The target is the SWIRM domain of mouse lysine-specific histone demethylase 1A.

Target sequence: VEGAAFQSRLPHDRMTSQEAACFPDIISGPQQTQKVFLFIRNRTLQLWLDNPKIQLTFEATLQQLEAPYNSDTVLVHRVHSYLERHGLINFGIYKRIKPL

Starting binder: PDYLADDPNLSPLQRRMREIARELKRQYERAMNFNEQNYPGDDPEDEARYRRLLRKHLDAQLDNIREELVEEEGVSEEEFQEFADQIRRLLGLQ

Predicted structure:
Amino acid sequence: VEGAAFQSRLPHDRMTSQEAACFPDIISGPQQTQKVFLFIRNRTLQLWLDNPKIQLTFEATLQQLEAPYNSDTVLVHRVHSYLERHGLINFGIYKRIKPL
Amino acid sequence: PDYLADDPNLSPLQRRMREIARELKRQYERAMNFNEQNYPGDDPEDEARYRRLLRKHLDAQLDNIREELVEEEGVSEEEFQEFADQIRRLLGLQ
Repeated sequence: VEGAAFQSRLPHDRMTSQEAACFPDIISGPQQTQKVFLFIRNRTLQLWLDNPKIQLTFEATLQQLEAPYNSDTVLVHRVHSYLERHGLINFGIYKRIKPL
Repeated sequence: PDYLADDPNLSPLQRRMREIARELKRQYERAMNFNEQNYPGDDPEDEARYRRLLRKHLDAQLDNIREELVEEEGVSEEEFQEFADQIRRLLGLQ
């Protein structure tokens, strides 16, 4: 998972200033909660980077996360939405156009 | 052939290929612009690594498109590769 952060131009072991702005409750909270955020973020990036042929949905992300990281579904959803909104996952996906 | 050119005499398959090229170009340019706005690259080596990642991902999507166009719609392998190369050039991901 450390390589996924590097490939996405992110530090694997600390929150960026943009992440801090979007997750102020996480950056201002306990270090353990920040480590959980970082794992979910890096793992979601890894899932996308390993299989860019299909959209990585929130449900697929949650299903592929191991315990205990899959227990905070709200946080997983927030991280997935953040990554998708900022173009770090699910970019360039071809949507099949039906023939005439 | 210029896969971004608009031509009223195109067959339905040719028109579909132009639509695919436009959509890919739009999505990848949007992703690249968003990345630059939020994670500006001032190191050319770092930007080159990012573009290689994008090329790897574009090739994965082109493989999906190849399966449809070549195996289902009858586009020749040569025509598909020309199409794919043009998309790579338009995005600067060759």

All structures and outcomes here come from computational predictions of the binding interface, not from measurements.

Problem: The starting binder has no reliably predicted placement on the target, so its contacts are unknown. What happens with Ile20→Leu in its first helix, Tyr39→Pro in the following loop and Asp46→Glu in its second helix?

Solution: The combination is computed to be favorable and becomes the working design. Leu20 rests against the target's Ile93 and Glu46 against its Phe6, while Pro39 makes no consistent contact. Proline may stiffen the loop between the helices, but no single substitution can be credited.

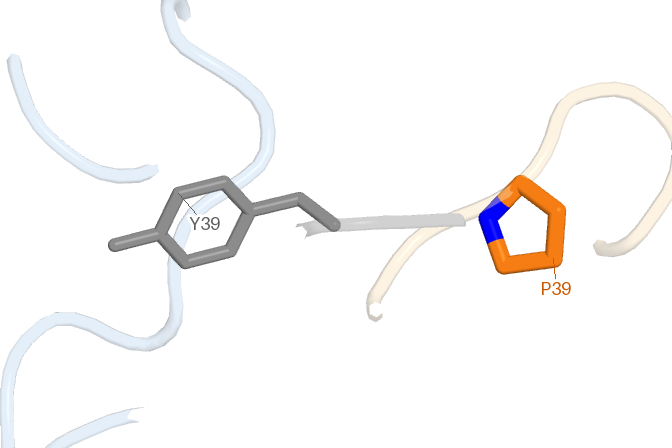
Tyr39→Pro, with the old binder overlaid on the new pose: the old side chain is gray, the new one orange, and target residues, blue in close-ups, are too distant to appear. These views use one predicted model apiece and draw its polar contacts as dashes; the text goes by what most predictions agree on, which may be fewer bonds.

Problem: Binder Leu53, in the second helix, lies against the target's Gln7. What does Leu53→Arg do?

Solution: It is predicted to be neutral, and the working design keeps leucine. Arg53 touches target Phe6 and forms a salt bridge with target Asp50. Meanwhile, binder Phe34 trades target Gln18 and His86 for Leu10, so shifts elsewhere may offset the new charge pair.

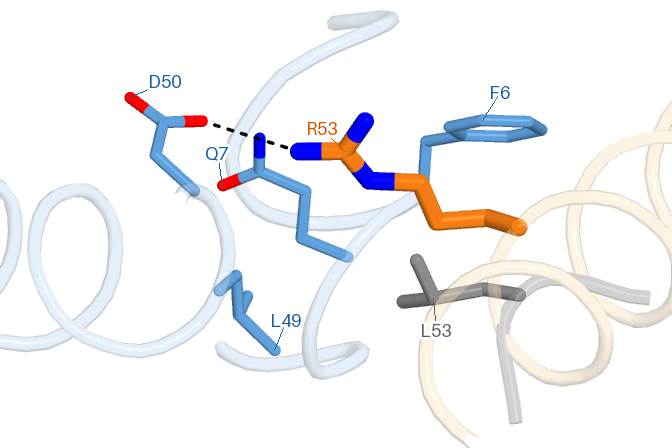
Leu53→Arg with target Phe6, Gln7, Leu49 and Asp50.

Problem: In the binder's loop, Asn38 only grazes target Arg9 and Pro11. How does Asn38→Ile fare?

Solution: Predicted binding is about the same, so asparagine stays. Ile38 nestles against target Arg9 and Leu10, and its backbone hydrogen-bonds to Arg9. However, binder Glu46 and Arg49 both let go of target Phe6, suggesting that gains and losses roughly cancel.

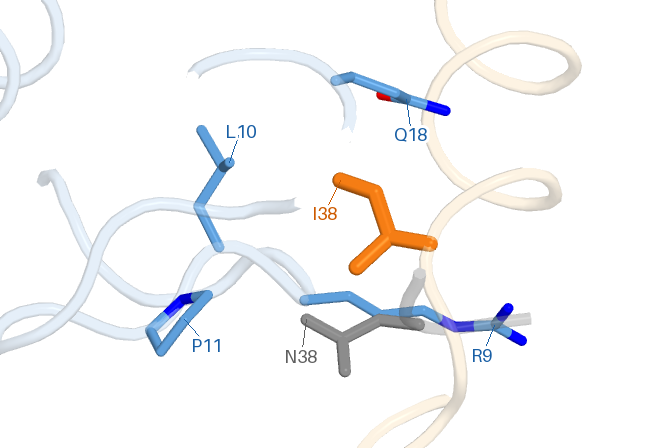
Asn38→Ile with target Arg9, Leu10, Pro11 and Gln18.

Problem: Next door in the loop, binder Gln37 brushes target Ser17 and Gln18. What follows from Gln37→Glu?

Solution: This variant is predicted to bind more tightly, and Glu37 joins the working design. It makes a hydrogen bond to target Ser17. Glutamate has nearly the same shape as glutamine, but its charged carboxylate is a stronger acceptor, which probably suits the serine.

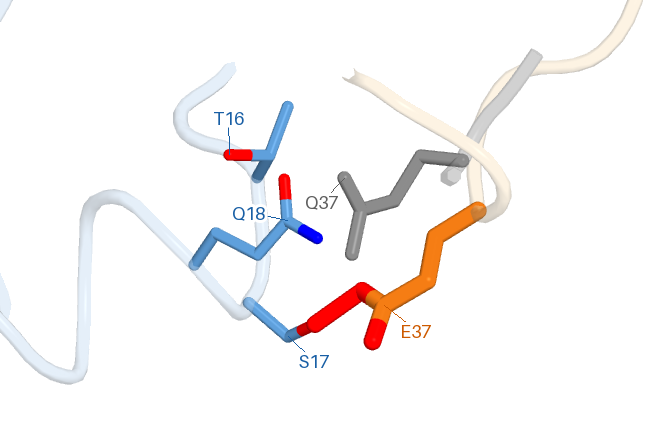
Gln37→Glu with target Thr16, Ser17 and Gln18.

Problem: Asp63, in the binder's second helix, forms a salt bridge with target Lys53. What is the effect of Asp63→Lys?

Solution: The substitution is predicted to be strongly deleterious and is dropped. The binder can no longer be placed on the target with confidence. A likely reason is that an attractive pair becomes a repulsive one, with lysine facing lysine.

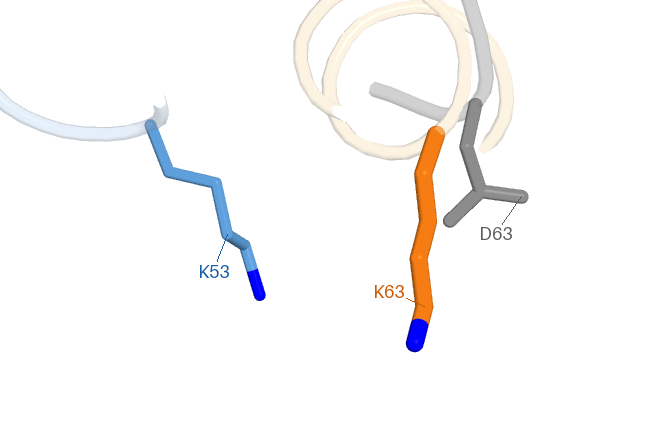
Asp63→Lys with target Lys53.

Problem: Binder Glu29, in the first helix, has no regular partner, while Asn35 touches target Leu10 and Leu53 touches target Gln7. How do Glu29→Gln, Asn35→Ser and Leu53→Val perform together?

Solution: They give a poorer predicted binder, and none is kept. Gln29 remains unengaged and Val53 still meets Gln7, but Ser35 only skims target Arg9, Leu10 and Thr16. Binder Tyr50 also loses target Phe6, though other contacts appear. Serine may be too short for its site, but this trial cannot separate the three substitutions.

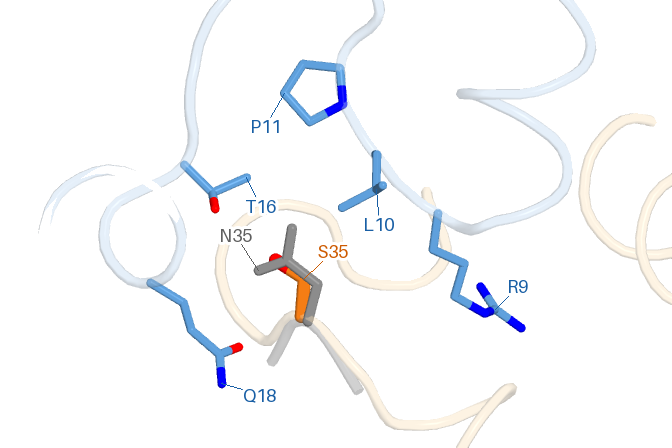
Asn35→Ser with target Arg9, Leu10, Pro11, Thr16 and Gln18.

Problem: The working design's Glu37 hydrogen-bonds to target Ser17. What comes of Glu37→Arg?

Solution: It is expected to hurt badly, so glutamate stays. The prediction no longer settles on a dependable binding arrangement. Arginine is longer, positive and a hydrogen-bond donor, so it probably cannot fill a role that suits an acceptor.

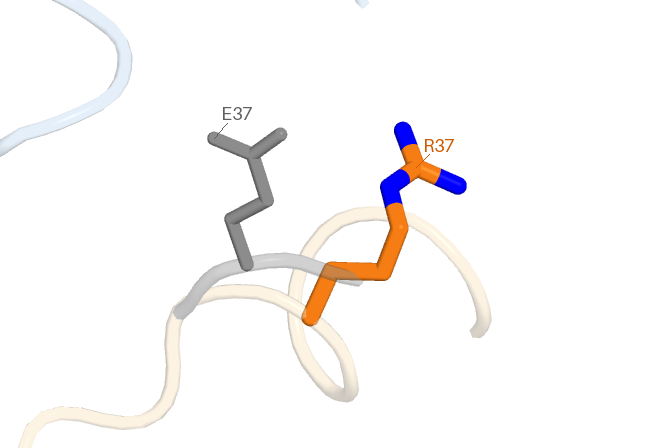
Glu37→Arg, with the old binder overlaid on the new pose.

Problem: From the second helix, binder Glu47 makes a salt bridge with target Arg9. How does the design respond to Glu47→Gln?

Solution: It is predicted to bind far more weakly, and the substitution is discarded. Gln47 still hydrogen-bonds to Arg9, but the salt bridge is gone. Binder Gln27, Pro40 and Asn64 lose their packing against target Phe91, Arg9 and Lys53, respectively, while new contacts form at target Pro99 and Leu100. Since the side chain's size hardly changes, the missing charge is the likely cause.

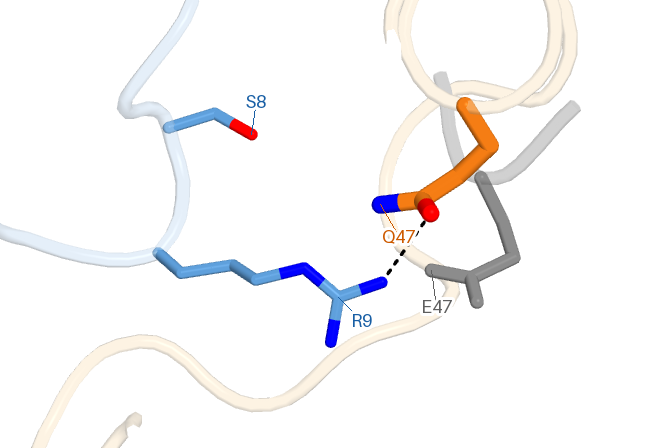
Glu47→Gln with target Ser8 and Arg9.

Problem: In the binder's first helix, Glu19 just reaches target Pro99 and Tyr28 leans on target Phe91 and Gly92. In the loop, Glu37 bonds to target Ser17. What do Glu19→Asp, Tyr28→Phe and Glu37→Gln do together?

Solution: The set is computed to be unfavorable, leaving the working design unchanged. Asp19 has no lasting contact, and Phe28 keeps tyrosine's partners. Gln37 lies against target Thr16 and Gln18 and bonds to the backbone of Ser17, while binder Phe34 loses target Leu88. Undoing the earlier gain at position 37 plausibly contributes, although the other substitutions may matter too.

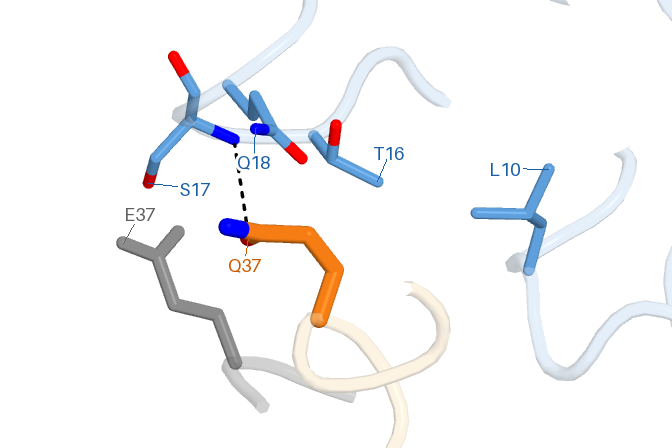
Glu37→Gln with target Leu10, Thr16, Ser17 and Gln18.

Problem: Around the end of the binder's first helix, Ala31 touches target Phe91, Phe34 touches target His86 and Leu88, and Asn35 touches target Leu10. What happens with Ala31→Val, Phe34→Tyr and Asn35→Ser?

Solution: Weaker binding is predicted, and all three are set aside. Val31 keeps Phe91, and Tyr34 retains the old partners while adding hydrogen bonds to target Gln18 and Tyr82. Ser35 again makes only glancing contact, binder Tyr50 loses target Phe6, and binder Arg16 approaches the like-charged target Lys98. Both trials containing Ser35 fare worse, which casts suspicion on it without isolating it.

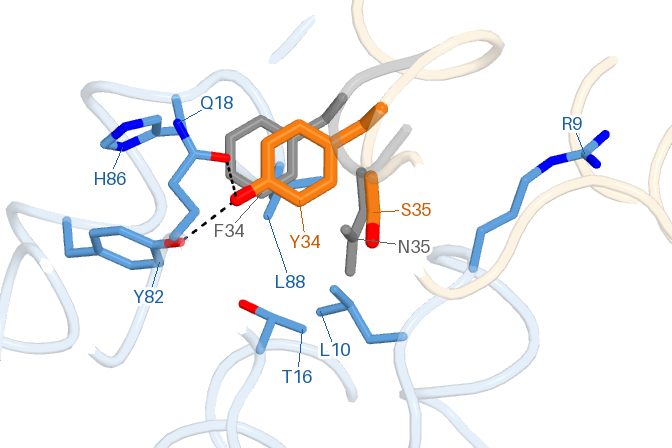
Phe34→Tyr and Asn35→Ser with target Arg9, Leu10, Thr16, Gln18, Tyr82, His86 and Leu88.

Problem: In the same stretch of the binder, Ala31 meets target Phe91, the backbone of Met32 hydrogen-bonds to target Arg9, and Asn35 meets target Leu10. How do Ala31→Pro, Met32→Leu and Asn35→Gln fare?

Solution: The result is a much poorer predicted binder and is not carried forward. No trustworthy bound arrangement emerges. Proline lacks the backbone hydrogen that a helix relies on, so Pro31 may distort the first helix, though the other substitutions could share the blame.

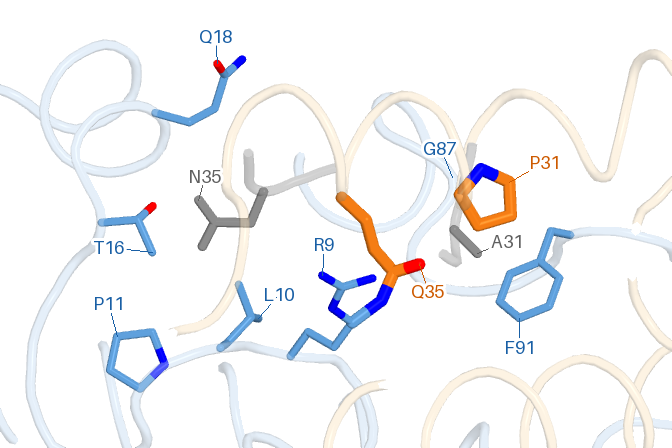
Asn35→Gln and Ala31→Pro with target Arg9, Leu10, Pro11, Thr16, Gln18, Gly87 and Phe91.

Problem: Binder Glu47 pairs with the positive charge of target Arg9. What does Glu47→Asp do?

Solution: It is expected to hurt, and glutamate remains. Asp47 preserves the salt bridge, but contacts shift elsewhere, and binder Tyr50 parts from target Phe6. The penalty is smaller than with glutamine, suggesting that charge matters most here and that glutamate's extra reach also counts.

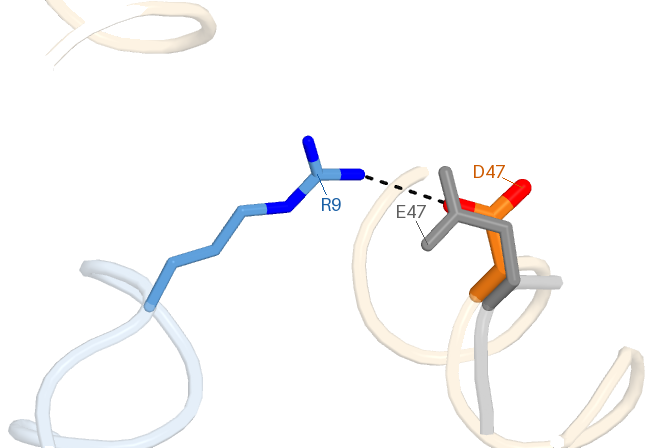
Glu47→Asp with target Arg9.

Problem: Arg30, in the binder's first helix, hydrogen-bonds to the backbone of target Arg85 and His86 and rests against His86. What is the effect of Arg30→Trp?

Solution: The substitution is predicted to be neutral, so the working design retains arginine. Trp30 keeps the bond to the His86 backbone and lies over target His86 and Gly87. Both side chains offer a hydrogen-bond donor and a flat surface, which may explain why either serves.

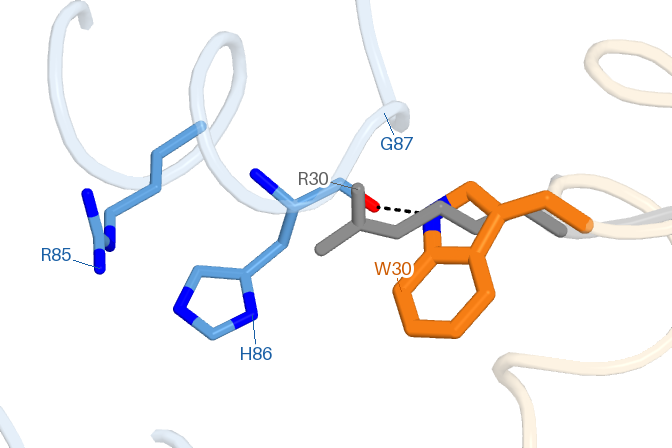
Arg30→Trp with target Arg85, His86 and Gly87.

Problem: Binder Arg51, in the second helix, sits near another positive side chain, the target's Arg9. What comes of Arg51→Tyr?

Solution: It is predicted to be slightly beneficial and enters the working design. Tyr51 makes only faint contact with Arg9, while binder Asn38, Gln61 and Asn64 gain packing against target Leu10, Pro52 and Lys95, respectively. The small benefit probably owes more to relieved repulsion than to the tyrosine ring itself.

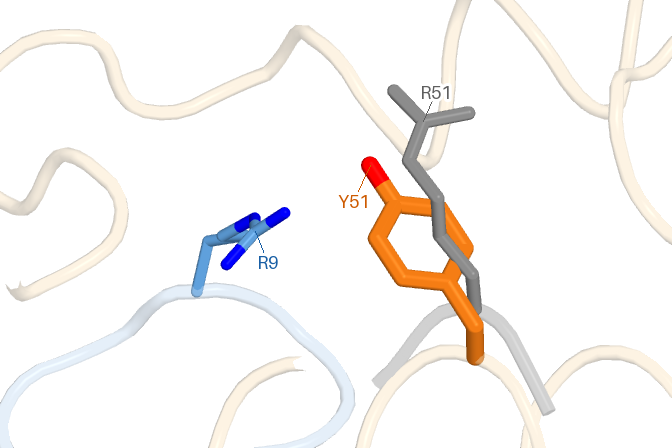
Arg51→Tyr with target Arg9.

The best design overall carries Ile20→Leu, Gln37→Glu, Tyr39→Pro, Asp46→Glu and Arg51→Tyr. It is a far better predicted binder than the start, although its interface is modelled with only moderate confidence.

Final binder: PDYLADDPNLSPLQRRMRELARELKRQYERAMNFNEENPPGDDPEEEARYYRLLRKHLDAQLDNIREELVEEEGVSEEEFQEFADQIRRLLGLQ

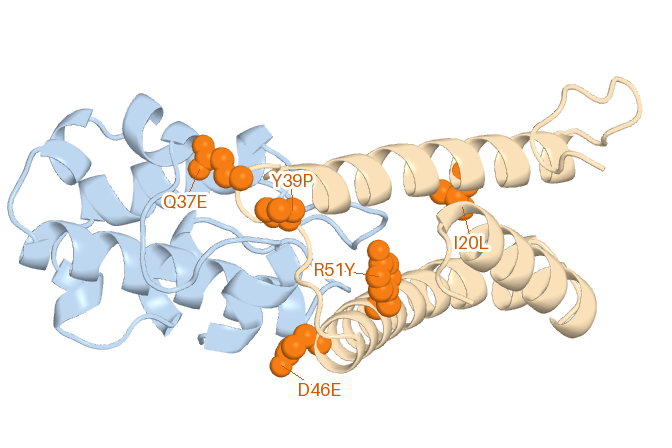
The whole final complex, with the target pale blue, the binder pale orange and side chains that differ from the start as orange spheres.

The predictions favor, most clearly, acidic side chains at three binder positions: glutamate at 47 for target Arg9, aspartate at 63 for target Lys53 and glutamate at 37 for target Ser17. They also lean slightly toward uncharged tyrosine over arginine at 51, close to Arg9.

Packing carries much of the remaining modelled interface, though most of these positions are not tested individually. Binder Leu24, Gln27, Tyr28, Ala31 and Ile65 cover the target loop from Phe91 to Ile93, mostly with nonpolar surface. Aromatic Phe34 sits among target Leu10, His86 and Leu88, Tyr50 meets target Phe6, and His57 meets target Trp48. The binder's amides at 35, 38, 61 and 64 hydrogen-bond to the target's backbone, and its Glu67 pairs with target Lys95. Positions 30, 38 and 53 each tolerate the quite different side chain tried there.

The predictions argue against reversing the charge at binder positions 37 or 63, and against neutralizing or shortening Glu47. Less certainly, they disfavor serine at 35 and proline at 31 in the first helix. Extra contacts alone do not ensure tighter predicted binding, and the favored designs keep their acidic anchors and the surrounding packing in place together.